Side-chain changes in a minibinder against an HPt domain protein

The target was an HPt domain-containing protein from Nitrososphaeria, and the sequence used may represent a single domain of it. The site was a mostly helical surface, made up of the N-terminal stretch and a second segment further along the chain.

Target sequence: MSDEFLKVATQEINDELSSITKILDSCKNDIDVSKNSDKIEQHMHKIKGLAPMMGKENVGNLAKTLDSVLKKIVSGYRVDGFYEPLSISIKQMTIAMEKTHDLGEVQVQISDIASKITD

Starting minibinder, 72 residues: SGHLTPAEERRFARVFRELREEFLNYANQLLRDLAEKEGVDPDDVKEKIRDAYEAMQRLSRKISRARAAVAA

Backbone model:
């Protein structure tokens, strides 16, 4: 992986994470997340696709699970208890973009939330 | 003015080439995993390649817009 690609791709992912952080700073609860879910999902989808190409498979896997929950919320599902795990996930993914960082705990938490969403 | 410097042209050309190479490397890794590992779902591999291709296209468009903005 060349330095130029790494630099540009890392900057793109960090910009997407920063955009979600700014949205979450204006949120207080799950209702606020739902109101902003379309924007949050658009940023998450970009992270989902790009992170694995950088060898950041744990970031990509978490982004995939988060994106699946966000898509359900965009379509009208209520997902209680999502705001705090989402906020924690963004912080953890930001750290994982800079250095080796385990996302296993938050991944399990988000996967559990995702598994409980009913059609 | 309205033209890229030689350095800017070289940088953009390098990033475009590297983006294509990284996409191909990732796609080949997934296809090797499918061919060599038990339990790898072909639909999951297809989805991952599609998502990576979409990411490549978005990044390519962002680079193209940056190139156009410099040239303006």
């Amino acid at each position: 992986m060349s330095d130029e690609f790494l630099k540009v791709a890392t900057q793109e992912i960090n910009d997407e994470l920063s955009s979600i952080t700014k949205i979450l700073d204006s949120c207080k609860n799950d209702i606020d997340v739902s109101k902003n879910s379309d924007k949050i999902e658009q940023h998450m989808h970009k992270i989902k696709g790009l992170a694995p190409m950088m060898g950041k498979e744990n970031v990509g896997n978490l982004a995939k699970t988060l994106d699946s929950v966000l898509k359900k919320i965009v379509s009208g599902y209520r997902v209680d208890g999502f705001y705090e795990p989402l906020s924690i996930s963004i912080k953890q993914m930001t750290i994982a973009m800079e250095k080796t960082h385990d996302l296993g705990e938050v991944q399990v938490q988000i996967s559990d939330i995702a598994s409980k969403i009913t059609d | 003015s309205g033209h890229l410097t030689p350095a800017e042209e070289r940088r953009f050309a390098r990033v475009f080439r590297e983006l294509r190479e990284e996409f191909l490397n990732y796609a080949n890794q997934l296809l090797r995993d499918l061919a060599e590992k038990e339990g790898v779902d072909p639909d999951d591999v297809k989805e991952k390649i599609r998502d990576a291709y979409e990411a490549m296209q978005r990044l390519s468009r962002k680079i193209s817009r940056a190139r156009a903005a410099v040239a303006a």

All structures and outcomes here were computed rather than measured, with each effect judged by comparing predicted interfaces.

In the starting model, the binder laid two helices across the site. Helix 1 ran past target Glu4 and Phe5 toward Pro52 and Met53. Helix 2 covered the target stretch from His45 to Met53, and reached target Lys64 at one end and Glu12 and Asp15 at the other.

Trial 1 changed valine 15 to arginine in helix 1 of the binder. The way I see it, this was a large predicted loss for binding relative to the starting design. Val15 had rested against target Glu4 and Val8, whereas the mutant could not be placed reliably on the target. Arginine might look like a partner for Glu4, but its long, charged side chain was probably a poor fit for a partly nonpolar spot. Valine stayed.

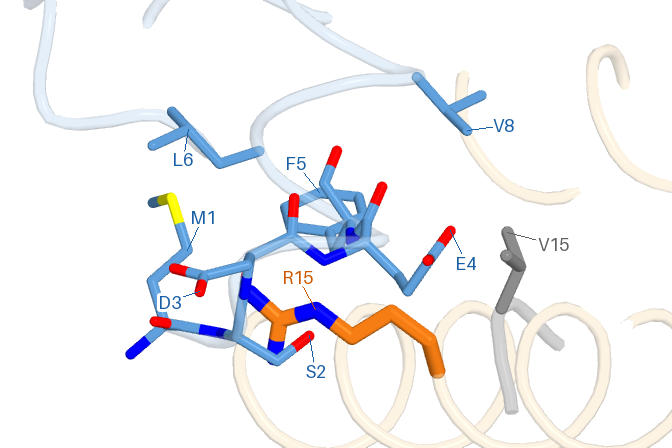
Valine 15 (gray) to arginine (orange), overlaid on the earlier pose, with target residues in blue, including Glu4, Phe5 and Val8. Dashes in these pictures mark polar contacts in a single prediction; the description keeps to bonds found in a majority of the models.

Trial 2 took phenylalanine 23 to aspartate, also in helix 1. Within the binder, this change sharply decreased predicted affinity and was dropped. Phe23 had only grazed target Met53, yet no dependable binding mode survived its replacement. So faint a contact did not explain the result. The ring may have supported the binder's own packing, which a small charged group would do badly.

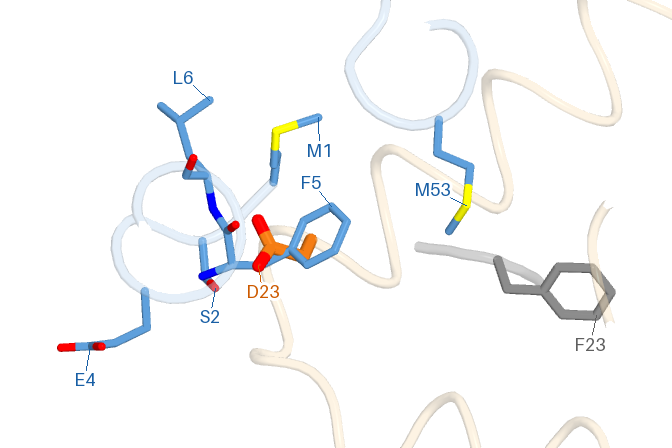
Phenylalanine 23 to aspartate, overlaid on the earlier pose, with target residues including Phe5 and Met53.

Trial 3 mutated aspartate 51 to glutamine in helix 2. Adding this to the binder was expected to make binding much weaker, so the starting design stood. Asp51 had formed a salt bridge with target Lys48, and with glutamine the modelled complex became uncertain. Glutamine is both neutral and longer, and this trial alone could not separate those two differences.

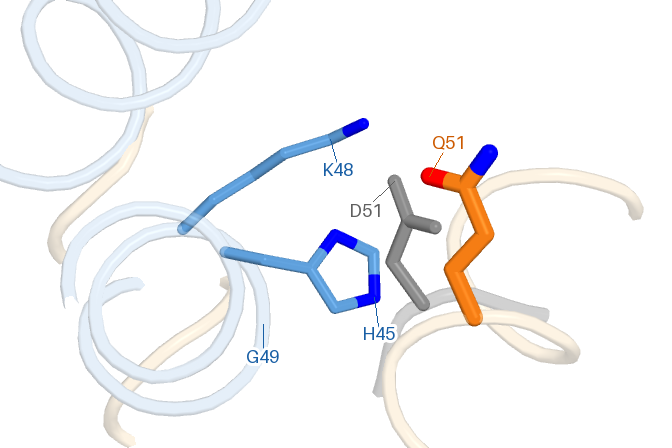
Aspartate 51 to glutamine, overlaid on the earlier pose, beside target His45, Lys48 and Gly49.

Trial 4 changed tyrosine 26 to isoleucine in binder helix 1. Incorporating it greatly reduced computed affinity, and it was not kept. Tyr26 had lain against target Pro52 and Met53, while the mutant found no convincing placement. Aromatic rings pack well on proline and methionine, and I suspect the shorter, branched isoleucine could not cover both, despite being hydrophobic.

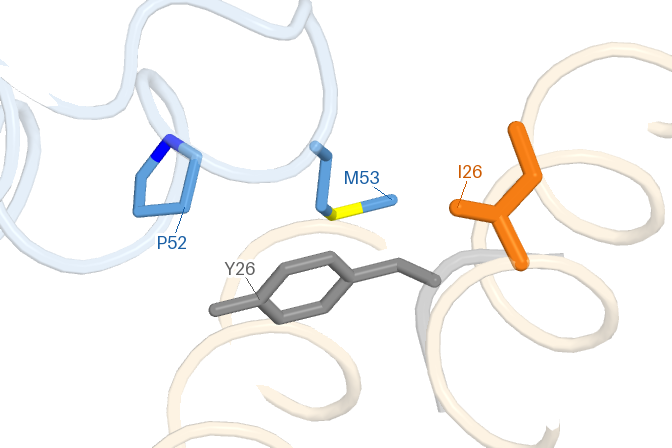
Tyrosine 26 to isoleucine, overlaid on the earlier pose, beside target Pro52 and Met53.

Trial 5 took alanine 55 to valine in binder helix 2. With this mutation, predicted binding weakened severely, and alanine remained. Ala55 had sat against target Gly49 and Leu50, but the valine variant had no trustworthy position on the target. Glycine lets a neighboring helix approach very closely, so there was probably no room for two more methyl groups.

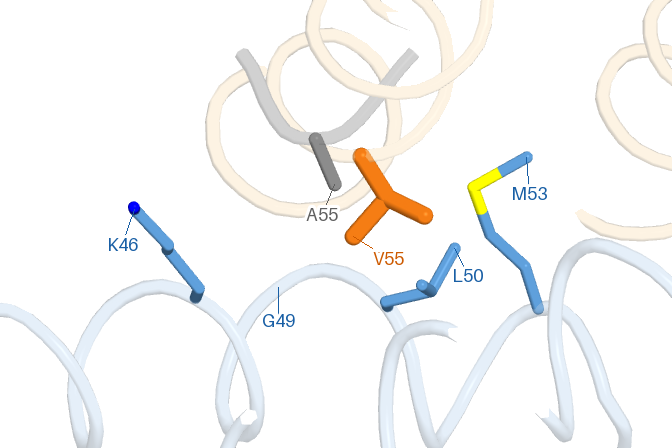
Alanine 55 to valine, overlaid on the earlier pose, with target Lys46, Gly49, Leu50 and Met53.

Trial 6 changed glutamate 22 to leucine in binder helix 1. Swapped into the best design so far, still the starting one, it boosted predicted binding. Glu22 had leaned on target Met1 and Phe5. Leu22 kept Phe5 and traded Met1 for Met53, spanning the two segments of the site. A nonpolar side chain likely suited the space between those hydrophobic residues better than a carboxylate, which is costly to remove from water.

Other contacts shifted too. Binder Phe23 settled onto target Met53, and binder Glu18 picked up target Met1 while its hydrogen bond to the target backbone moved from Phe5 to Ser2. Binder Leu59 lost touch with target Val8. Leu22 was carried forward.

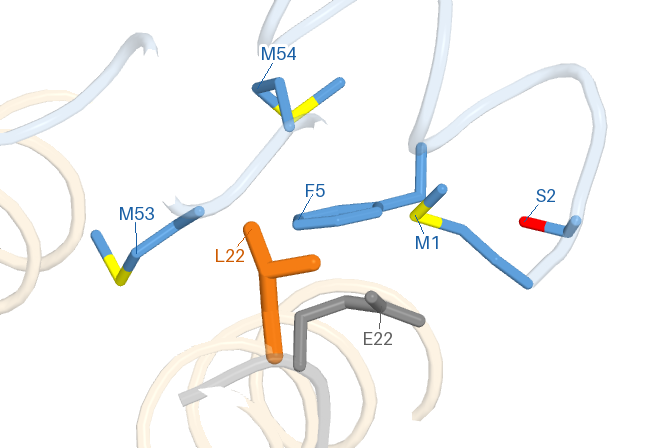
Glutamate 22 to leucine, with target Met1, Ser2, Phe5, Met53 and Met54.

Trial 7 mutated binder aspartate 51 to glutamate. As I read the prediction, it was a large loss for binding against the Leu22 design, and it was discarded. Both side chains touched target Lys48 and formed a salt bridge with it, so the contacts did not explain the drop. Perhaps the extra methylene strained the geometry of the pair.

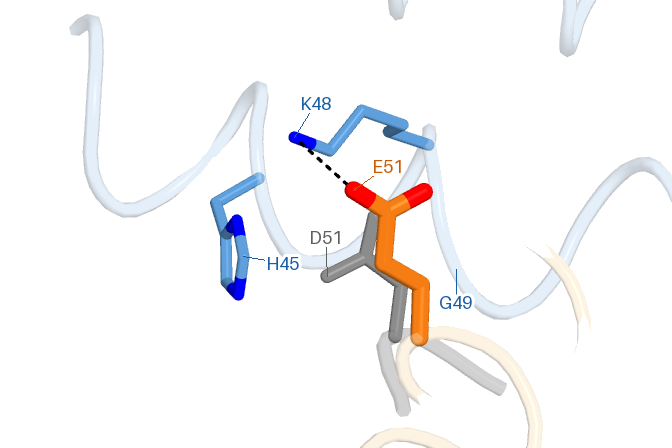
Aspartate 51 to glutamate, with target His45, Lys48 and Gly49.

Trial 8 took aspartate 51 to valine. Within the binder, this change greatly decreased modelled affinity and was not kept. Val51 made no lasting contact with the target, and binder Glu47 also lost its salt bridge to target Lys48. That lysine was thus deprived of both acidic partners, a plausible reason for the loss.

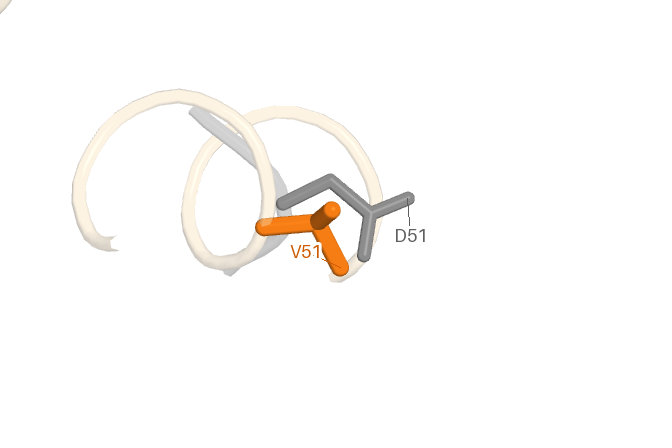
Aspartate 51 to valine, with the old binder overlaid on the new pose and no target residue near enough to draw.

Trial 9 changed glutamate 47 to aspartate in helix 2. Adding it to the binder was predicted to make little difference to binding, so Glu47 stayed. Glutamate had reached target Lys48 for a salt bridge, whereas the shorter aspartate held no consistent contact. That bridge appeared dispensable, possibly because binder Asp51 still paired with the same lysine.

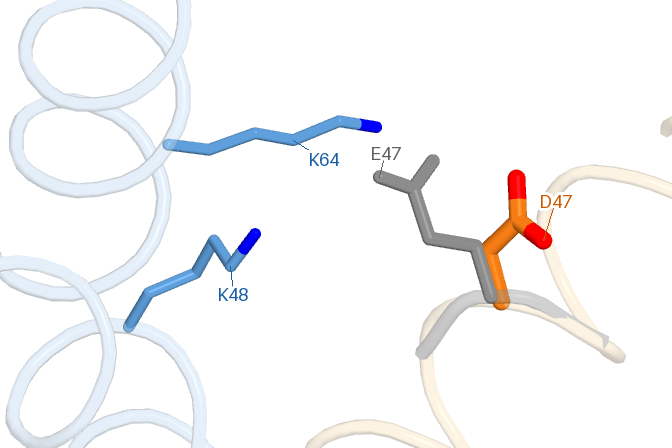
Glutamate 47 to aspartate, with target Lys48 and Lys64.

Trial 10 mutated arginine 14 to histidine in binder helix 1. Incorporating it reduced predicted affinity by a wide margin, and arginine was retained. Arg14 had made a salt bridge to target Glu4, and the mutant's docking was unresolved. Histidine is shorter and mostly uncharged at neutral pH, so it probably lacked both the reach and the charge for that pairing.

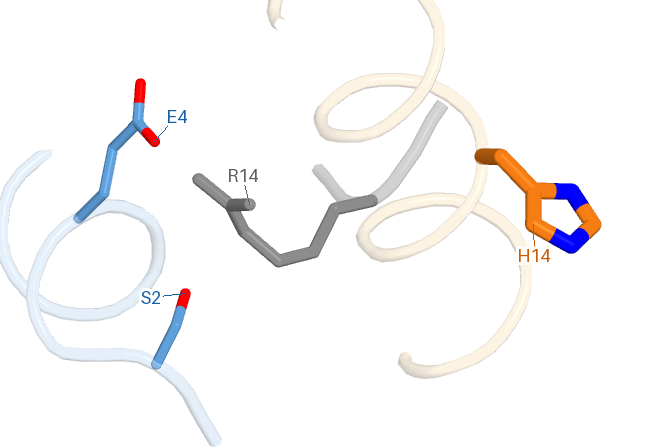
Arginine 14 to histidine, overlaid on the earlier pose, with target Ser2 and Glu4.

Trial 11 took binder alanine 55 to phenylalanine. With it, computed binding weakened drastically, and the mutation was dropped. The close fit against target Gly49 and Leu50 gave way to an unreliable complex. Together with the valine result, this suggested that added bulk here held the helices apart, however much hydrophobic surface it offered.

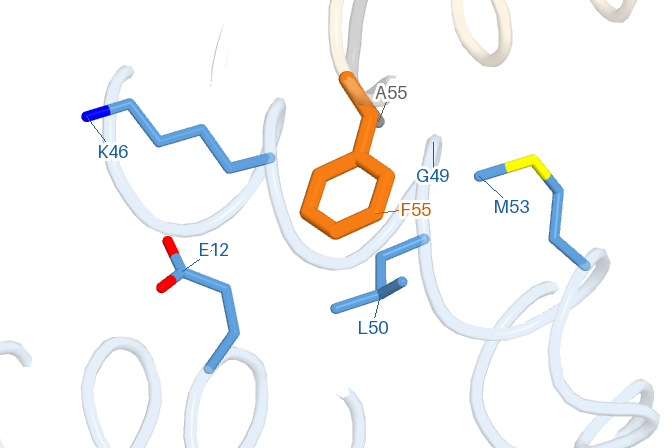
Alanine 55 to phenylalanine, with target Glu12, Lys46, Gly49, Leu50 and Met53.

Trial 12 changed glutamate 18 to valine in binder helix 1. Swapped into the best design so far, it badly impaired predicted binding and was rejected. Glu18 had nestled against target Met1, Ser2 and Phe5, hydrogen bonding to both the side chain and backbone of Ser2. The mutant had no clear binding mode, probably because valine's side chain could make neither bond.

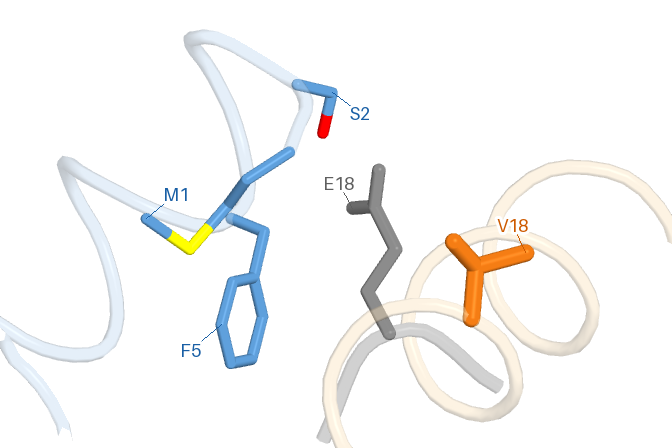
Glutamate 18 to valine, overlaid on the earlier pose, with target Met1, Ser2 and Phe5.

Trial 13 mutated alanine 52 to serine in binder helix 2. The way I see it, this was a non-event for predicted binding, and alanine stayed. Ser52 preserved the contact with target Met53 and added a hydrogen bond to the backbone of target Gly49. The new bond may only have repaid the cost of taking a hydroxyl out of water.

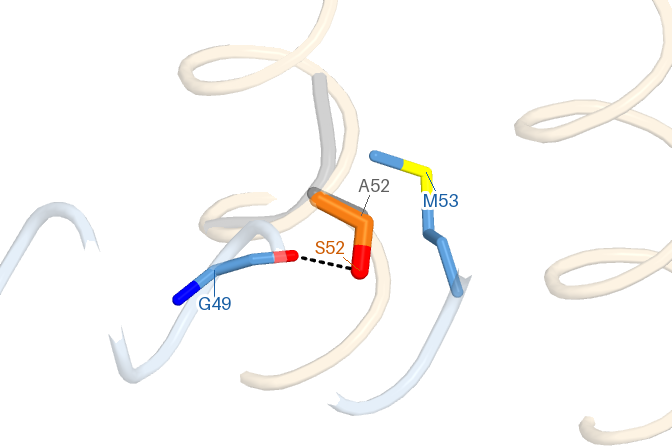
Alanine 52 to serine, with target Gly49 and Met53.

Trial 14 took glutamate 54 to threonine in helix 2. Within the binder, this change steeply decreased expected affinity and was left out. Glu54 had hydrogen bonded to target His45, while the variant could not be positioned with any certainty. Threonine was likely too short to reach the histidine, and its branching near the backbone also suits helices less well.

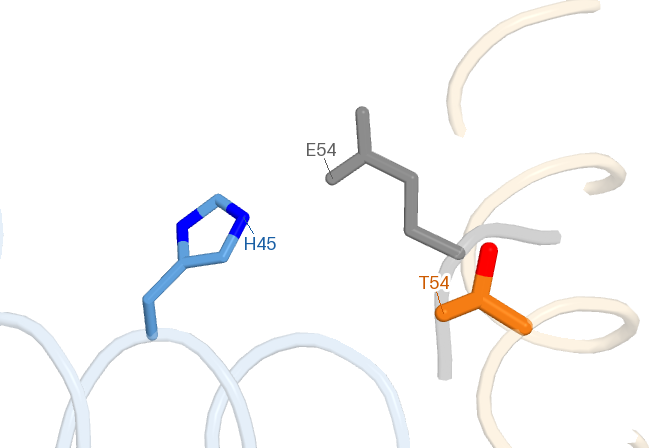
Glutamate 54 to threonine, overlaid on the earlier pose, with target His45.

Trial 15 changed methionine 56 to tyrosine in helix 2. Adding it to the binder left predicted binding about the same, so methionine remained. Each residue merely brushed target Met53. Unlike neighboring position 55, this one apparently had room for a ring, but gave it little to interact with.

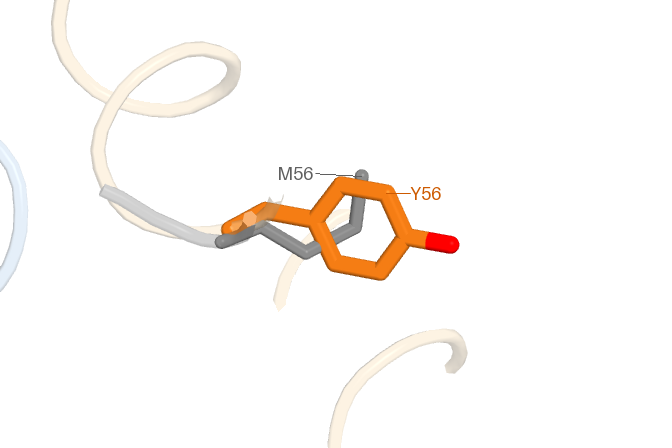
Methionine 56 to tyrosine, with no target residue near enough to draw.

Trial 16 mutated binder aspartate 51 to asparagine. Incorporating it reduced modelled affinity, and aspartate was kept. The salt bridge to target Lys48 disappeared, leaving only glancing contact with target His45, Lys48 and Gly49. The loss was milder than with glutamine, glutamate or valine. I infer that shape and charge both mattered, since asparagine kept only the shape and glutamate only the charge.

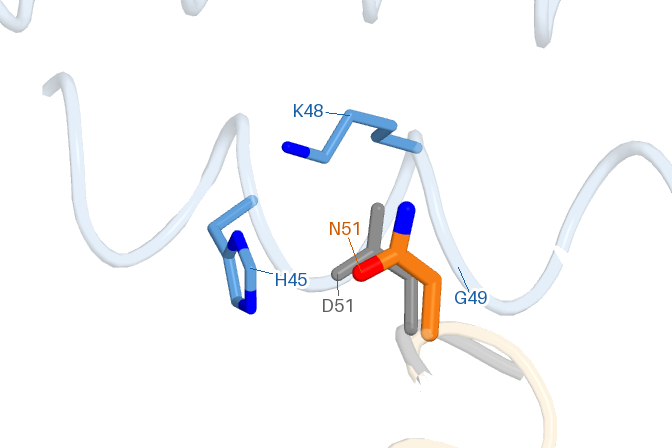
Aspartate 51 to asparagine, with target His45, Lys48 and Gly49.

Trial 17 took binder glutamate 18 to phenylalanine. With this mutation, predicted binding weakened greatly, and it was discarded. A ring might have been expected to pair with target Phe5, but no credible complex emerged. As with valine, the likely cost was the hydrogen bonding between Glu18 and target Ser2.

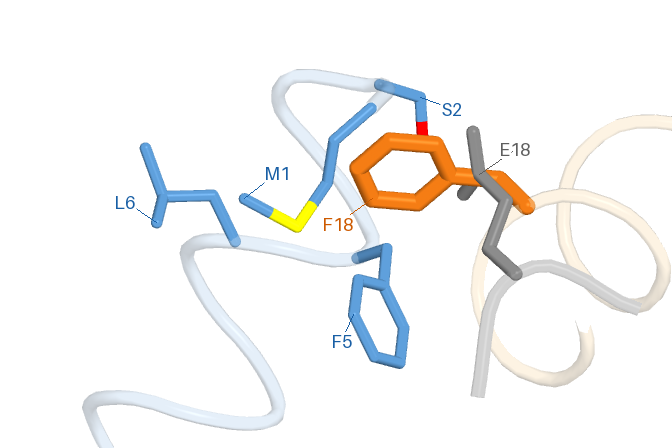
Glutamate 18 to phenylalanine, overlaid on the earlier pose, with target Met1, Ser2, Phe5 and Leu6.

Trial 18 changed binder valine 15 to leucine. Swapped into the best design so far, it boosted computed binding. In the Leu22 design, Val15 had only skimmed target Glu4 and Phe5, whereas Leu15 packed against both. Leucine probably closed the gap without the charge and greater length of arginine, and it also favors helices more than valine does. Leu15 was carried forward alongside Leu22.

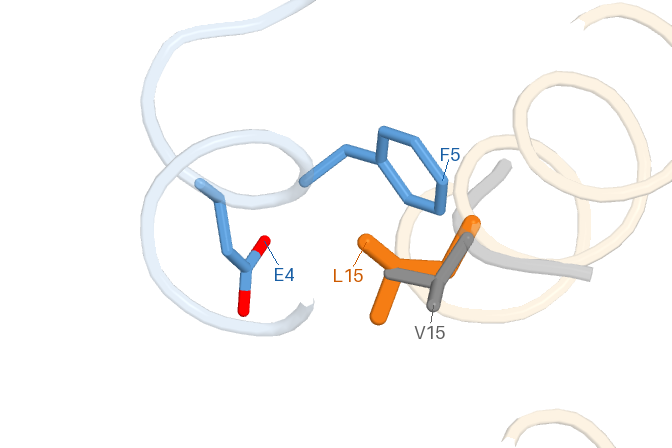
Valine 15 to leucine, with target Glu4 and Phe5.

Trial 19 mutated binder glutamate 18 to leucine. As I read it, this was a large predicted loss for binding, and glutamate stayed. Glu18 had still held target Met1, Ser2 and Phe5, and without it the binder's placement became doubtful. Nonpolar side chains of three different sizes had all fared badly here, which pointed to the missing hydrogen bonds more than to size.

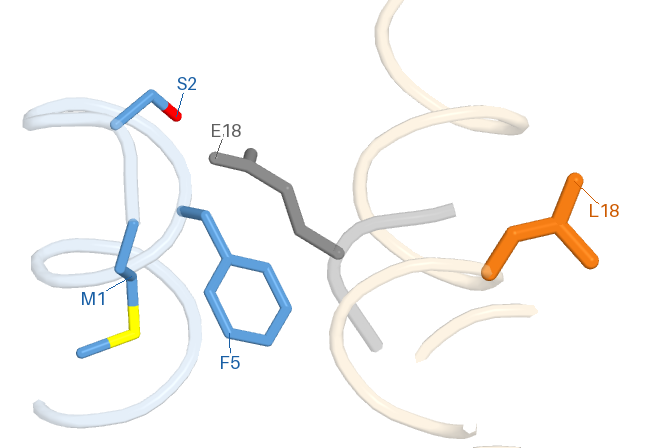
Glutamate 18 to leucine, overlaid on the earlier pose, with target Met1, Ser2 and Phe5.

The best design overall carried two mutations, glutamate 22 to leucine and valine 15 to leucine. It was predicted to bind far better than the starting design, and its interface was modelled with confidence.

Final sequence: SGHLTPAEERRFARLFRELRELFLNYANQLLRDLAEKEGVDPDDVKEKIRDAYEAMQRLSRKISRARAAVAA

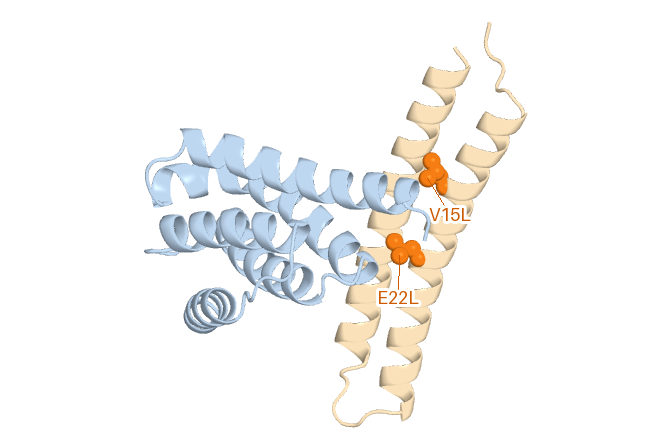
The whole final complex, with the target pale blue, the binder pale orange, and binder Leu15 and Leu22 as orange spheres.

For this target, the predictions favored a hydrophobic face on binder helix 1, with leucines at 15 and 22 around target Phe5, and aromatic rings at 23 and 26 by target Met53. They also favored particular polar partners: binder Arg14 for target Glu4, Glu18 for target Ser2, Asp51 for target Lys48 and Glu54 for target His45. Binder position 55 did best as a small alanine against target Gly49 and Leu50. Binder Arg11, Leu19, Asp44, Arg58, Leu59 and Lys62 also made contacts but were never varied, while the single mutations tried at 47, 52 and 56 mattered little.

The predictions disfavored bulk at 55, arginine at 15, loss of the rings at 23 and 26, nonpolar residues at 18, shorter uncharged residues at 14 and 54, and every replacement tried for Asp51, even glutamate. They rewarded added hydrophobic surface where it fitted against target Phe5 and left the hydrogen bonds to target Ser2 in place.